The starting design was an antibody Fv that lay across a patch of helices and adjoining loops on its target, the Mth938 domain-containing protein of Didymodactylos carnosus (possibly a single domain of it).

Target sequence: MDENADVRKKSPKINSISWGHMDVDGIGKGKDFKLYPGGASEWDWNVSNTKHTPGIQLMDVEELIRHESEYIVLSKGMKNQLEISKEVREHLENVKGSSSIKEYYIKTTEEAVEIYNKLANGNKRVGALIHSTC

Starting heavy and light chains: VH: QVQLVQSGAEVRKPGASVKVSCKASGDTSTSYLISWVRQAPGQGLEWMGGISMRSGKENYAQAFQGRVTITANESTSTAYMELSSLRSEDTAIYYCARQTPLFLHLLYWGAGTLVTVSS VL: DIQMTQSPSTLSASIGDRVTITCRASEGIYSILAWYQQKPGKAPKLLIYKASSLESGAPSRFSGSGSGTDFTLTISSLQPDDFATYYCQQAFRIPLTFGGGTKLEIK

Predicted complex (target, then binder):
Amino acid sequence: MDENADVRKKSPKINSISWGHMDVDGIGKGKDFKLYPGGASEWDWNVSNTKHTPGIQLMDVEELIRHESEYIVLSKGMKNQLEISKEVREHLENVKGSSSIKEYYIKTTEEAVEIYNKLANGNKRVGALIHSTC
Amino acid sequence: QVQLVQSGAEVRKPGASVKVSCKASGDTSTSYLISWVRQAPGQGLEWMGGISMRSGKENYAQAFQGRVTITANESTSTAYMELSSLRSEDTAIYYCARQTPLFLHLLYWGAGTLVTVSS
Amino acid sequence: DIQMTQSPSTLSASIGDRVTITCRASEGIYSILAWYQQKPGKAPKLLIYKASSLESGAPSRFSGSGSGTDFTLTISSLQPDDFATYYCQQAFRIPLTFGGGTKLEIK
């Protein structure tokens, strides 16, 4: 939509994804990533005390927002075992469209990578939490 | 260090409008919102609305819907709040505050702008 | 709209006292609540966000607790600088709403 978005930092492409392996363009390889406009970093579940249940925490999402993400992609893992906590689902729904957060997506890892790359290639400020195992 | 500098005190007659500015400095990020909060003499805090600096998307408290207009100029890091059809009960200090986009708390506050509405 | 009910509205206390201020939300807000301190003639200042996270630079004698609908701000040993008005604010749903305030006065 906005061609002038090209003057802003871009979200890096995910070059490949498989069980336990992810290659992020210009960044490197790893298992779990936080991706956002301008870069990516290892997603360490111990920082926010994230577990498969009750799932992704608001603190996991916060870093994406600090890097100016407007579209948020949350992966459920390759086998759909990573939950999204109720707090995250309800709060993202409450704030989308009424803050800088425009939309969010909750998908299996394969679908999450697809929509992330589509948005990144379309010059959207997209952030993602990608879990490449279960 | 982030600073929010607000325009000076205003005096208006009932029925007029007032526009208050809020300029952010000390940080180049535009991933925040500016909220407007007023406080009438001796009263508590009342959230009026806010705006995303990057997207320009605004939201308003229902009590102010139709009377308040919040705008932003991202290139100057300045937000504006305009309140129309002023009444004497609109006499208050009007604060701008920098609101985080996810947790929505108000981290940095301006010093406030006194708006006095009197006949 | 989510209503925030703060109590007490006024609290008299002495230096060194442990004080507790409560805040109740009209519906569940998880932990998405902030506490502010305001001194006369000054803008409010953030003390606590996400119910229990102490803002950088806020004194460690301040703590917050609670989730769901019931929240507490505690000052473990009251200091002269703490005489002020305190507000809670839910940040779970727009419109953002504040409690009515608690004025903490010297006894």
């Amino acid at each position: 939509m906005d061609e002038n978005a090209d003057v802003r930092k871009k979200s890096p492409k995910i070059n490949s994804i498989s069980w336990g392996h992810m290659d992020v363009d210009g960044i490197g390889k790893g298992k779990d990533f936080k991706l956002y406009p301008g870069g990516a970093s290892e997603w360490d579940w111990n920082v926010s005390n994230t577990k498969h249940t009750p799932g992704i925490q608001l603190m996991d999402v916060e870093e994406l927002i600090r890097h100016e993400s407007e579209y948020i992609v949350l992966s459920k893992g390759m086998k759909n075992q990573l939950e999204i906590s109720k707090e995250v689902r309800e709060h993202l729904e409450n704030v989308k469209g009424s803050s800088s957060i425009k939309e969010y997506y909750i998908k299996t890892t394969e679908e999450a990578v697809e929509i992330y790359n589509k948005l990144a290639n379309g010059n959207k400020r997209v952030g993602a939490l990608i879990h490449s195992t279960c | 260090q982030v600073q929010l500098v607000q325009s000076g005190a205003e005096v208006r007659k009932p029925g007029a409008s007032v526009k208050v500015s809020c300029k952010a400095s000390g940080d180049t990020s535009t991933s925040y919102l500016i909220s407007w909060v007023r406080q009438a003499p001796g009263q508590g805090l009342e959230w009026m609305g806010g705006i995303s600096m990057r997207s320009g998307k605004e939201n308003y408290a229902q009590a102010f819907q139709g009377r308040v207009t919040i705008t932003a100029n991202e290139s100057t890091s300045t937000a504006y709040m305009e309140l129309s059809s002023l009444r004497s009960e609109d006499t208050a200090i009007y604060y701008c505050a920098r609101q985080t986009p996810l947790f929505l708390h108000l981290l940095y506050w301006g010093a406030g702008t006194l708006v006095t509405v009197s006949s | 709209d989510i209503q925030m009910t703060q109590s007490p509205s006024t609290l008299s206390a002495s230096i060194g006292d442990r004080v507790t201020i409560t805040c109740r939300a009209s519906e569940g807000i998880y932990s998405i609540l902030a506490w502010y301190q305001q001194k006369p003639g000054k803008a409010p200042k953030l003390l606590i966000y996400k119910a229990s996270s102490l803002e950088s630079g806020a004194p460690s004698r301040f703590s917050g607790s609670g989730s769901g609908t019931d929240f507490t701000l505690t000052i473990s040993s009251l200091q002269p600088d703490d005489f002020a008005t305190y507000y809670c604010q839910q940040a779970f749903r727009i419109p953002l709403t504040f409690g009515g305030g608690t004025k903490l006065e010297i006894k």

Nothing here was measured: the structures were modelled, and the effect of each substitution was inferred from a computed assessment of the interface. Residues are numbered sequentially along each chain, not by an antibody convention.

In heavy CDR-H3, P101, L102, F103 and L104 met a largely nonpolar helical surface formed by target L58, V61, E62, I65 and V95. Heavy S31 and R54 faced target E68, while heavy L33, K57 and N59 lined the target loop from G97 to S99. Light Y30, I32, F92 and R93 covered the helix bearing target E87, E90, H91 and N94. This design was the first incumbent, the running best on which each trial was built and against which it was judged.

Trial 1 combined heavy T30S and S31N and left predicted affinity essentially unchanged. Heavy T30 had only grazed target E68, and serine made no lasting contact. Heavy N31 still rested against E68, and its longer amide side chain added hydrogen bonds to target S100 and the backbone of I65. Such bonds at the rim may do little more than replace bonds to water. Neither substitution was kept.

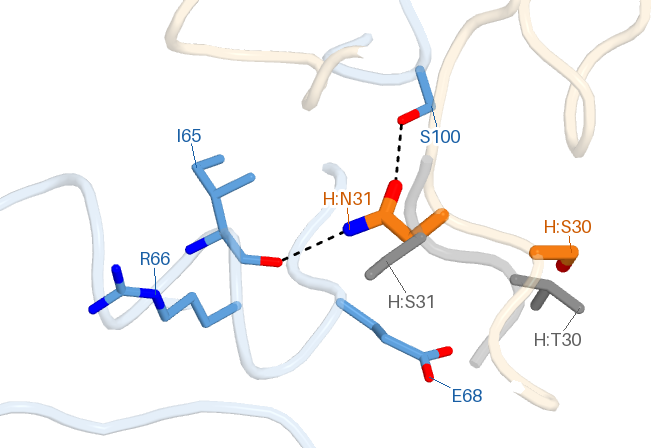
Heavy T30S and S31N near target I65, R66, E68 and S100, with old side chains in gray, new ones in orange and target residues in blue. Throughout, dashed lines are the polar contacts of just the one model drawn; the text follows the consensus of the predictions, so the two can differ.

Heavy S29R and L102F, in trial 2, were predicted to improve binding greatly. Heavy position 29 only brushed target E68 with either side chain. Heavy L102 had sat against target L58, V61, E62 and I65, with a backbone hydrogen bond to H91. Phenylalanine retained all of this and extended its packing to H91, L92 and V95, bridging the two helices. Heavy S31 and P101 also gained hydrogen bonds to target S100 and S99, respectively. Fuller occupation of the hydrophobic pocket is the likelier explanation, although the substitutions were not separated. Both entered the incumbent.

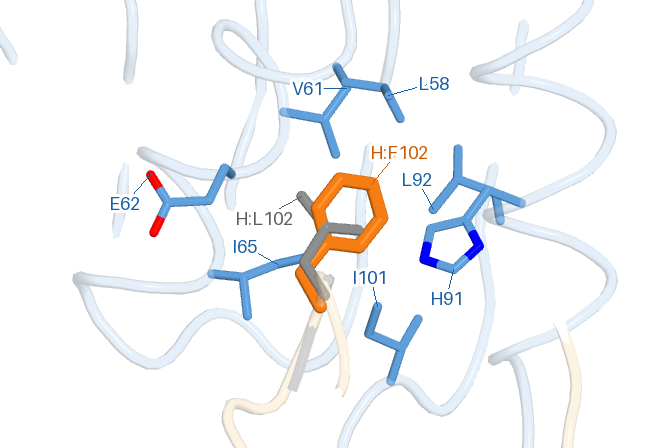
Heavy L102F among target L58, V61, E62, I65, H91 and L92.

Trial 3 introduced heavy T30R and R54Y, which the calculation disfavored. Heavy R54 had formed salt bridges with target E68 and E70, despite lying near R125. Tyrosine lay against target E70 and K102 but had no charge to offer the glutamates. Meanwhile, heavy position 30 exchanged its contact with E68 for a positive charge close to target R125. Lost attraction and new repulsion could each have contributed, and the incumbent stood.

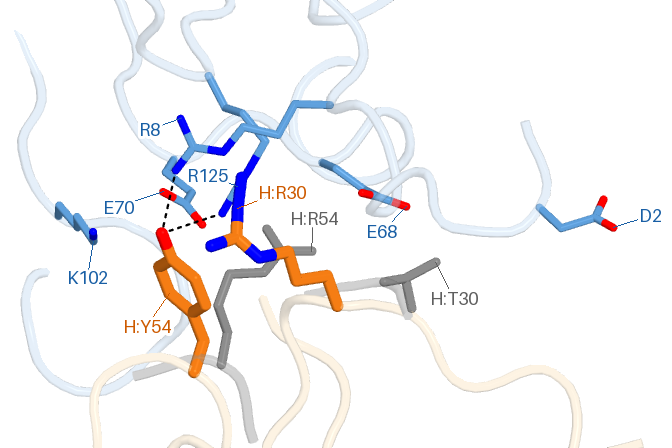
Heavy T30R and R54Y beside target E68, E70, K102 and R125.

With heavy R29S and E58T in trial 4, predicted affinity hardly moved. The restored heavy S29 hydrogen-bonded to target E68, and heavy position 58 stayed clear of the target before and after. The apparent dispensability of heavy R29 supported F102 as the main source of the gain in trial 2. The pair was set aside.

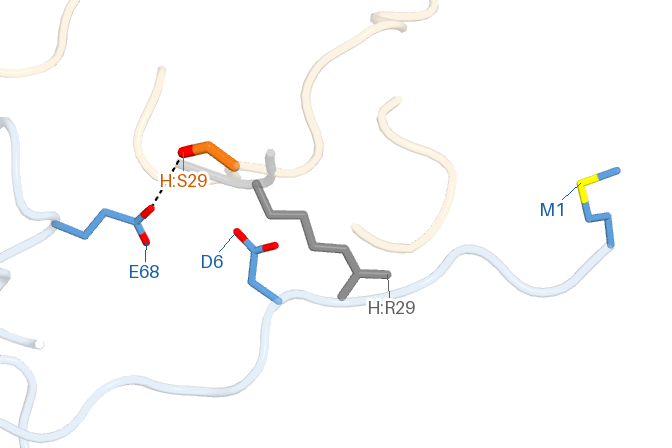
Heavy R29S with target M1, D6 and E68.

Trial 5, light S31V, was predicted neither to stabilize nor to destabilize the complex. Serine had hydrogen-bonded to target E87 through both side chain and backbone. Valine lost those bonds and only skimmed target L58, suggesting that the link to E87 mattered little. Light S31 remained.

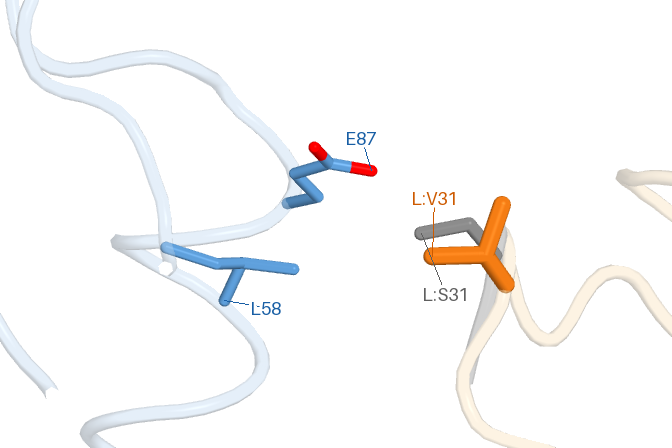
Light S31V near target L58 and E87.

In trial 6, light I32L increased predicted affinity. Both isomers nestled against target L58 and H91. Elsewhere, heavy S31 lost its hydrogen bond to target S100, and light F92 its packing against H91, so the contacts do not explain the gain. Leucine branches farther from the backbone and may simply have fitted more comfortably. This variant became the incumbent.

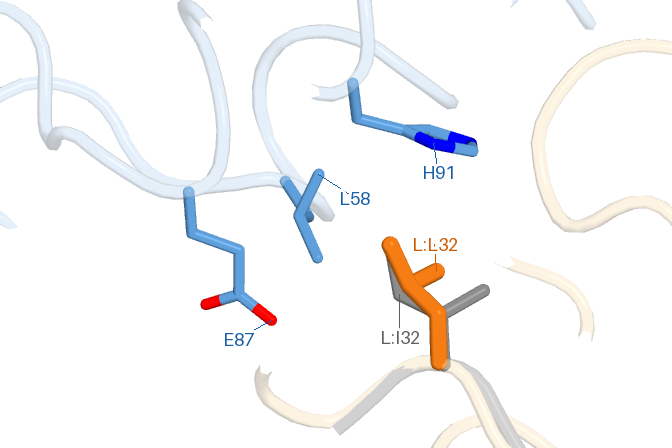
Light I32L with target L58, E87 and H91.

The pairing of heavy S31G with F102L in trial 7 was predicted to impair binding. Heavy G31 made backbone hydrogen bonds to target E68 and S100, which serine had touched only lightly. Heavy L102 kept its backbone bond to target H91 but gave up the ring's packing against H91, L92 and V95. A less completely filled pocket is a plausible cause, though glycine could also have loosened CDR-H1. Both substitutions were dropped.

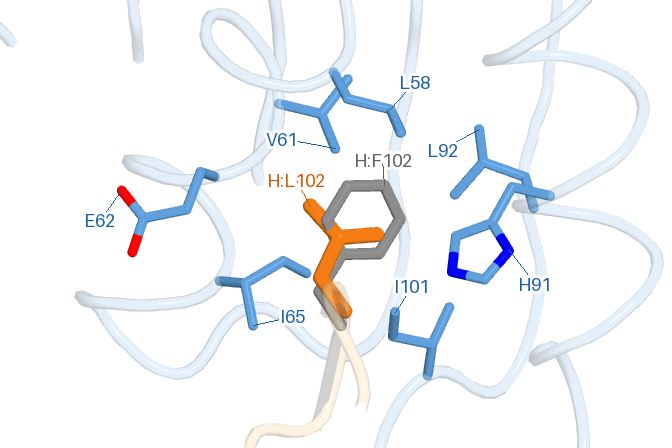
Heavy F102L among target L58, V61, E62, I65, H91 and L92.

The calculation was indifferent to light I94L in trial 8. Either side chain made only glancing contact with target S98, so the change in branching probably had little to act on. The incumbent was retained.

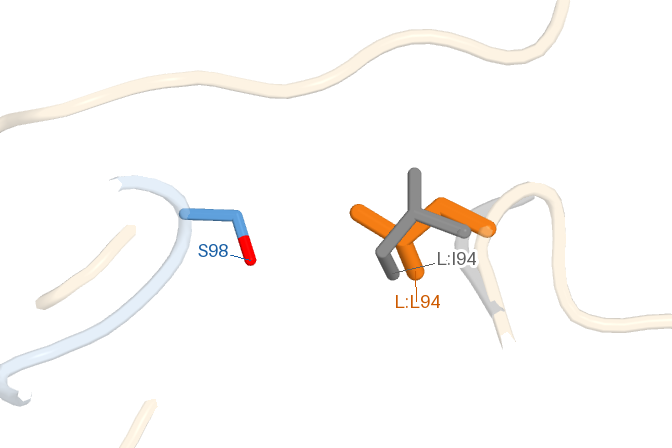
Light I94L next to target S98.

Trial 9 brought together light F92I and R93Y, and predicted affinity decreased sharply. Light F92 had lain against target E90 while its backbone hydrogen-bonded to H91 and N94. With isoleucine, only faint contact with H91 and N94 remained. Light Y93 preserved the arginine's contact with target N94 and added a hydrogen bond to E90, but light S31 and K50 lost interactions with target E87 and M59. The β-branched isoleucine may have shifted CDR-L3 off the helix, although the tyrosine cannot be excluded as a cause. Neither was carried forward.

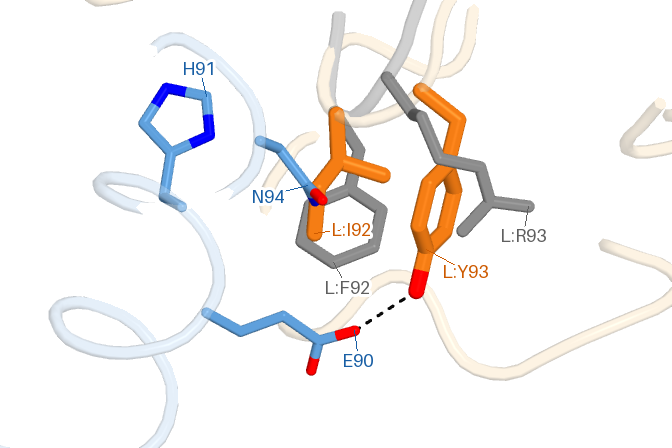
Light F92I and R93Y facing target E90, H91 and N94.

Heavy F102W and light S31A made up trial 10, with no appreciable effect on predicted binding. Tryptophan kept the phenylalanine's contacts, reached target I101 and donated a hydrogen bond to the backbone of target L58. Alanine, like valine before it, surrendered the bonds to target E87. The pocket thus appeared to accept a larger ring without clear benefit, and the incumbent was unchanged.

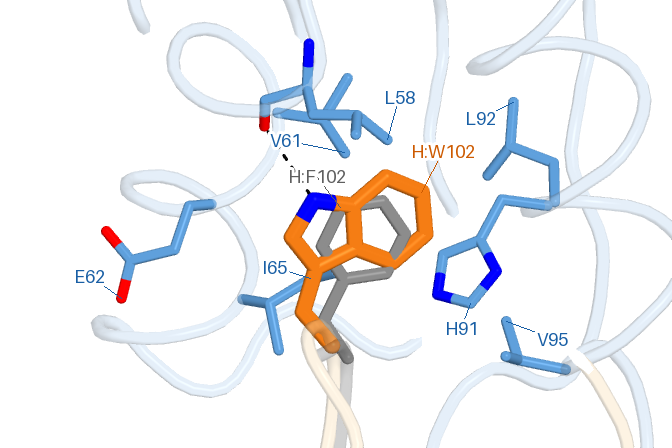
Heavy F102W among target L58, V61, E62, I65, H91, L92 and V95.

In trial 11, heavy P101F was predicted to destabilize the complex severely. Proline had contacted target I65 and made a backbone hydrogen bond to S99. Phenylalanine kept the former and lost the latter, with no new partner for its ring. The bulky aromatic group may have been hard to accommodate beside the target loop. It was discarded.

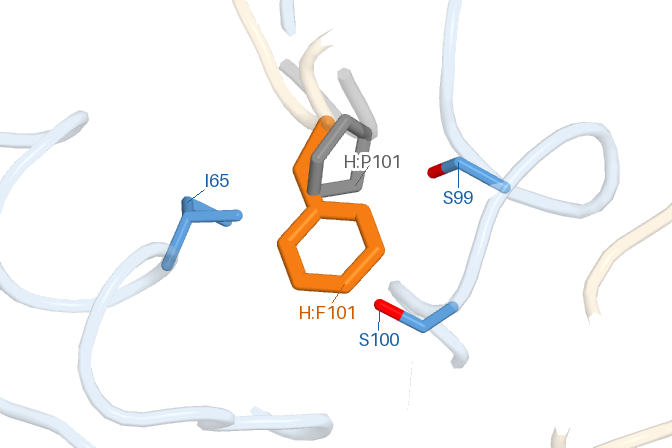
Heavy P101F near target I65, S99 and S100.

Trial 12 joined heavy P101I with L104R and was favored by the calculation. Isoleucine also lost the bond to target S99, so that loss alone probably did not explain trial 11, but it extended the hydrophobic contact from target I65 to target I101. Heavy R104 retained the leucine's packing against target H91 and V95, while reaching N94 and hydrogen-bonding to its backbone and to S98. Arginine's aliphatic stem and polar tip suit such a boundary between helix and loop. Heavy S52, S55 and K57 gained contacts along that loop, while heavy L33 and light L32 and F92 each gave up an interaction. Credit could not be divided between the substitutions, and both entered the incumbent.

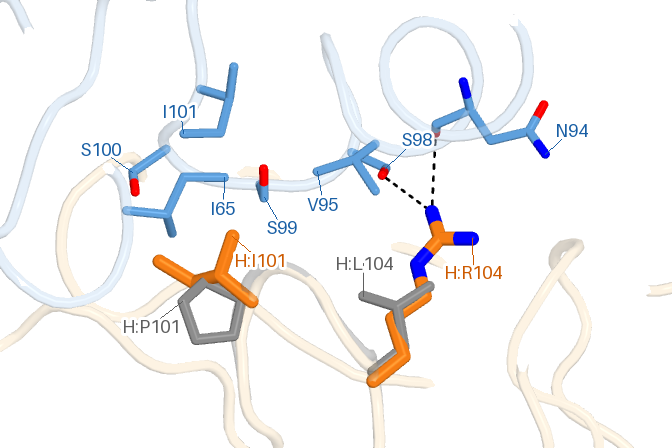
Heavy P101I and L104R with target I65, N94, V95, S98, S99 and I101.

Heavy I101M with light S31F, trial 13, was predicted to impair binding substantially. Methionine kept the isoleucine's partners and spread onto target S99 and S100, while neighboring heavy F102 lost touch with target L92. Light F31 traded the hydrogen bonds to target E87 for contact with L58. Since valine and alanine had shed those bonds harmlessly, crowding by either new side chain seems more likely. The incumbent held.

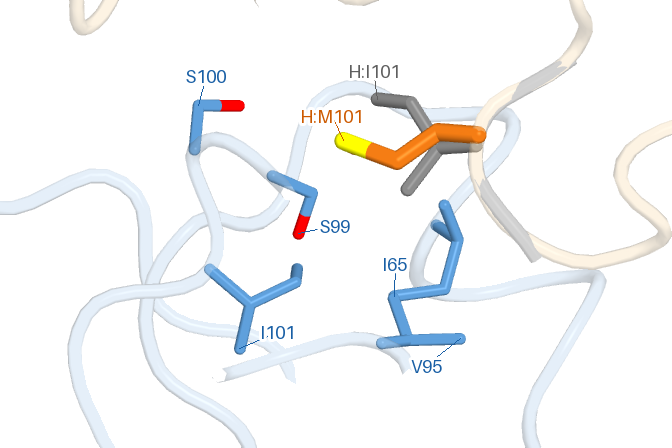
Heavy I101M among target I65, V95, S99, S100 and I101.

Trial 14 combined heavy F102L with light R93K and left predicted affinity about level. Leucine again withdrew from target H91, L92 and V95, while light L32 regained contact with target L58. Light K93, like arginine, was only marginally in touch with target N94. The contrast with trial 7 suggests that the ring mattered less once heavy I101 and R104 flanked it, or that glycine had caused part of the earlier decline. The pair was not adopted.

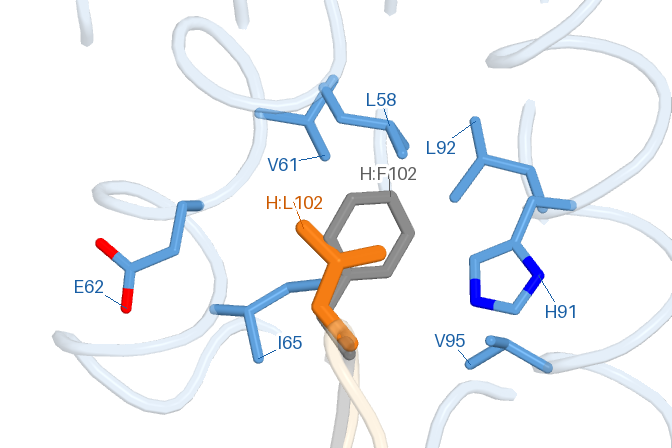
Heavy F102L among target L58, V61, E62, I65, H91, L92 and V95.

The best design overall was that of trial 12, carrying heavy S29R, P101I, L102F and L104R and light I32L. Its interface was modelled with confidence, and it was predicted to bind far better than the starting design.

Final heavy and light chains: VH: QVQLVQSGAEVRKPGASVKVSCKASGDTRTSYLISWVRQAPGQGLEWMGGISMRSGKENYAQAFQGRVTITANESTSTAYMELSSLRSEDTAIYYCARQTIFFRHLLYWGAGTLVTVSS VL: DIQMTQSPSTLSASIGDRVTITCRASEGIYSLLAWYQQKPGKAPKLLIYKASSLESGAPSRFSGSGSGTDFTLTISSLQPDDFATYYCQQAFRIPLTFGGGTKLEIK

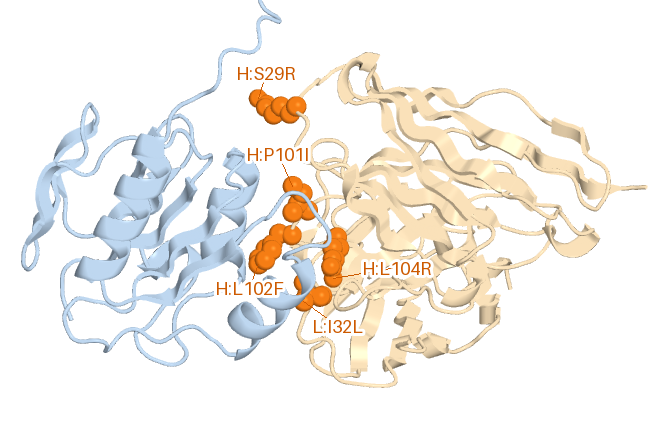
The whole final complex, with the target in pale blue, the binder in pale orange and side chains that differ from the start as orange spheres.

For this target, the predictions favor an interface centered on CDR-H3. Heavy position 102 should put a hydrophobic side chain into the pocket lined by target L58, V61, I65, H91, L92 and V95. Phenylalanine is best supported, with tryptophan tolerated and leucine adequate in some surroundings. Beside it, the favored pair is a compact isoleucine at heavy 101 and an arginine at heavy 104 that reaches target N94 and S98. Leucine is preferred to isoleucine at light 32. On evidence from paired substitutions, heavy R54 is worth keeping opposite target E68 and E70, as is aromatic light F92 against the helix bearing E90 and H91.

The calculations argue against phenylalanine at heavy 101 and, less certainly, against methionine there, a bulky ring at light 31 and added positive charge near target R125. Extra hydrogen bonds from CDR-H1 and conservative changes at lightly contacting positions brought no predicted gain.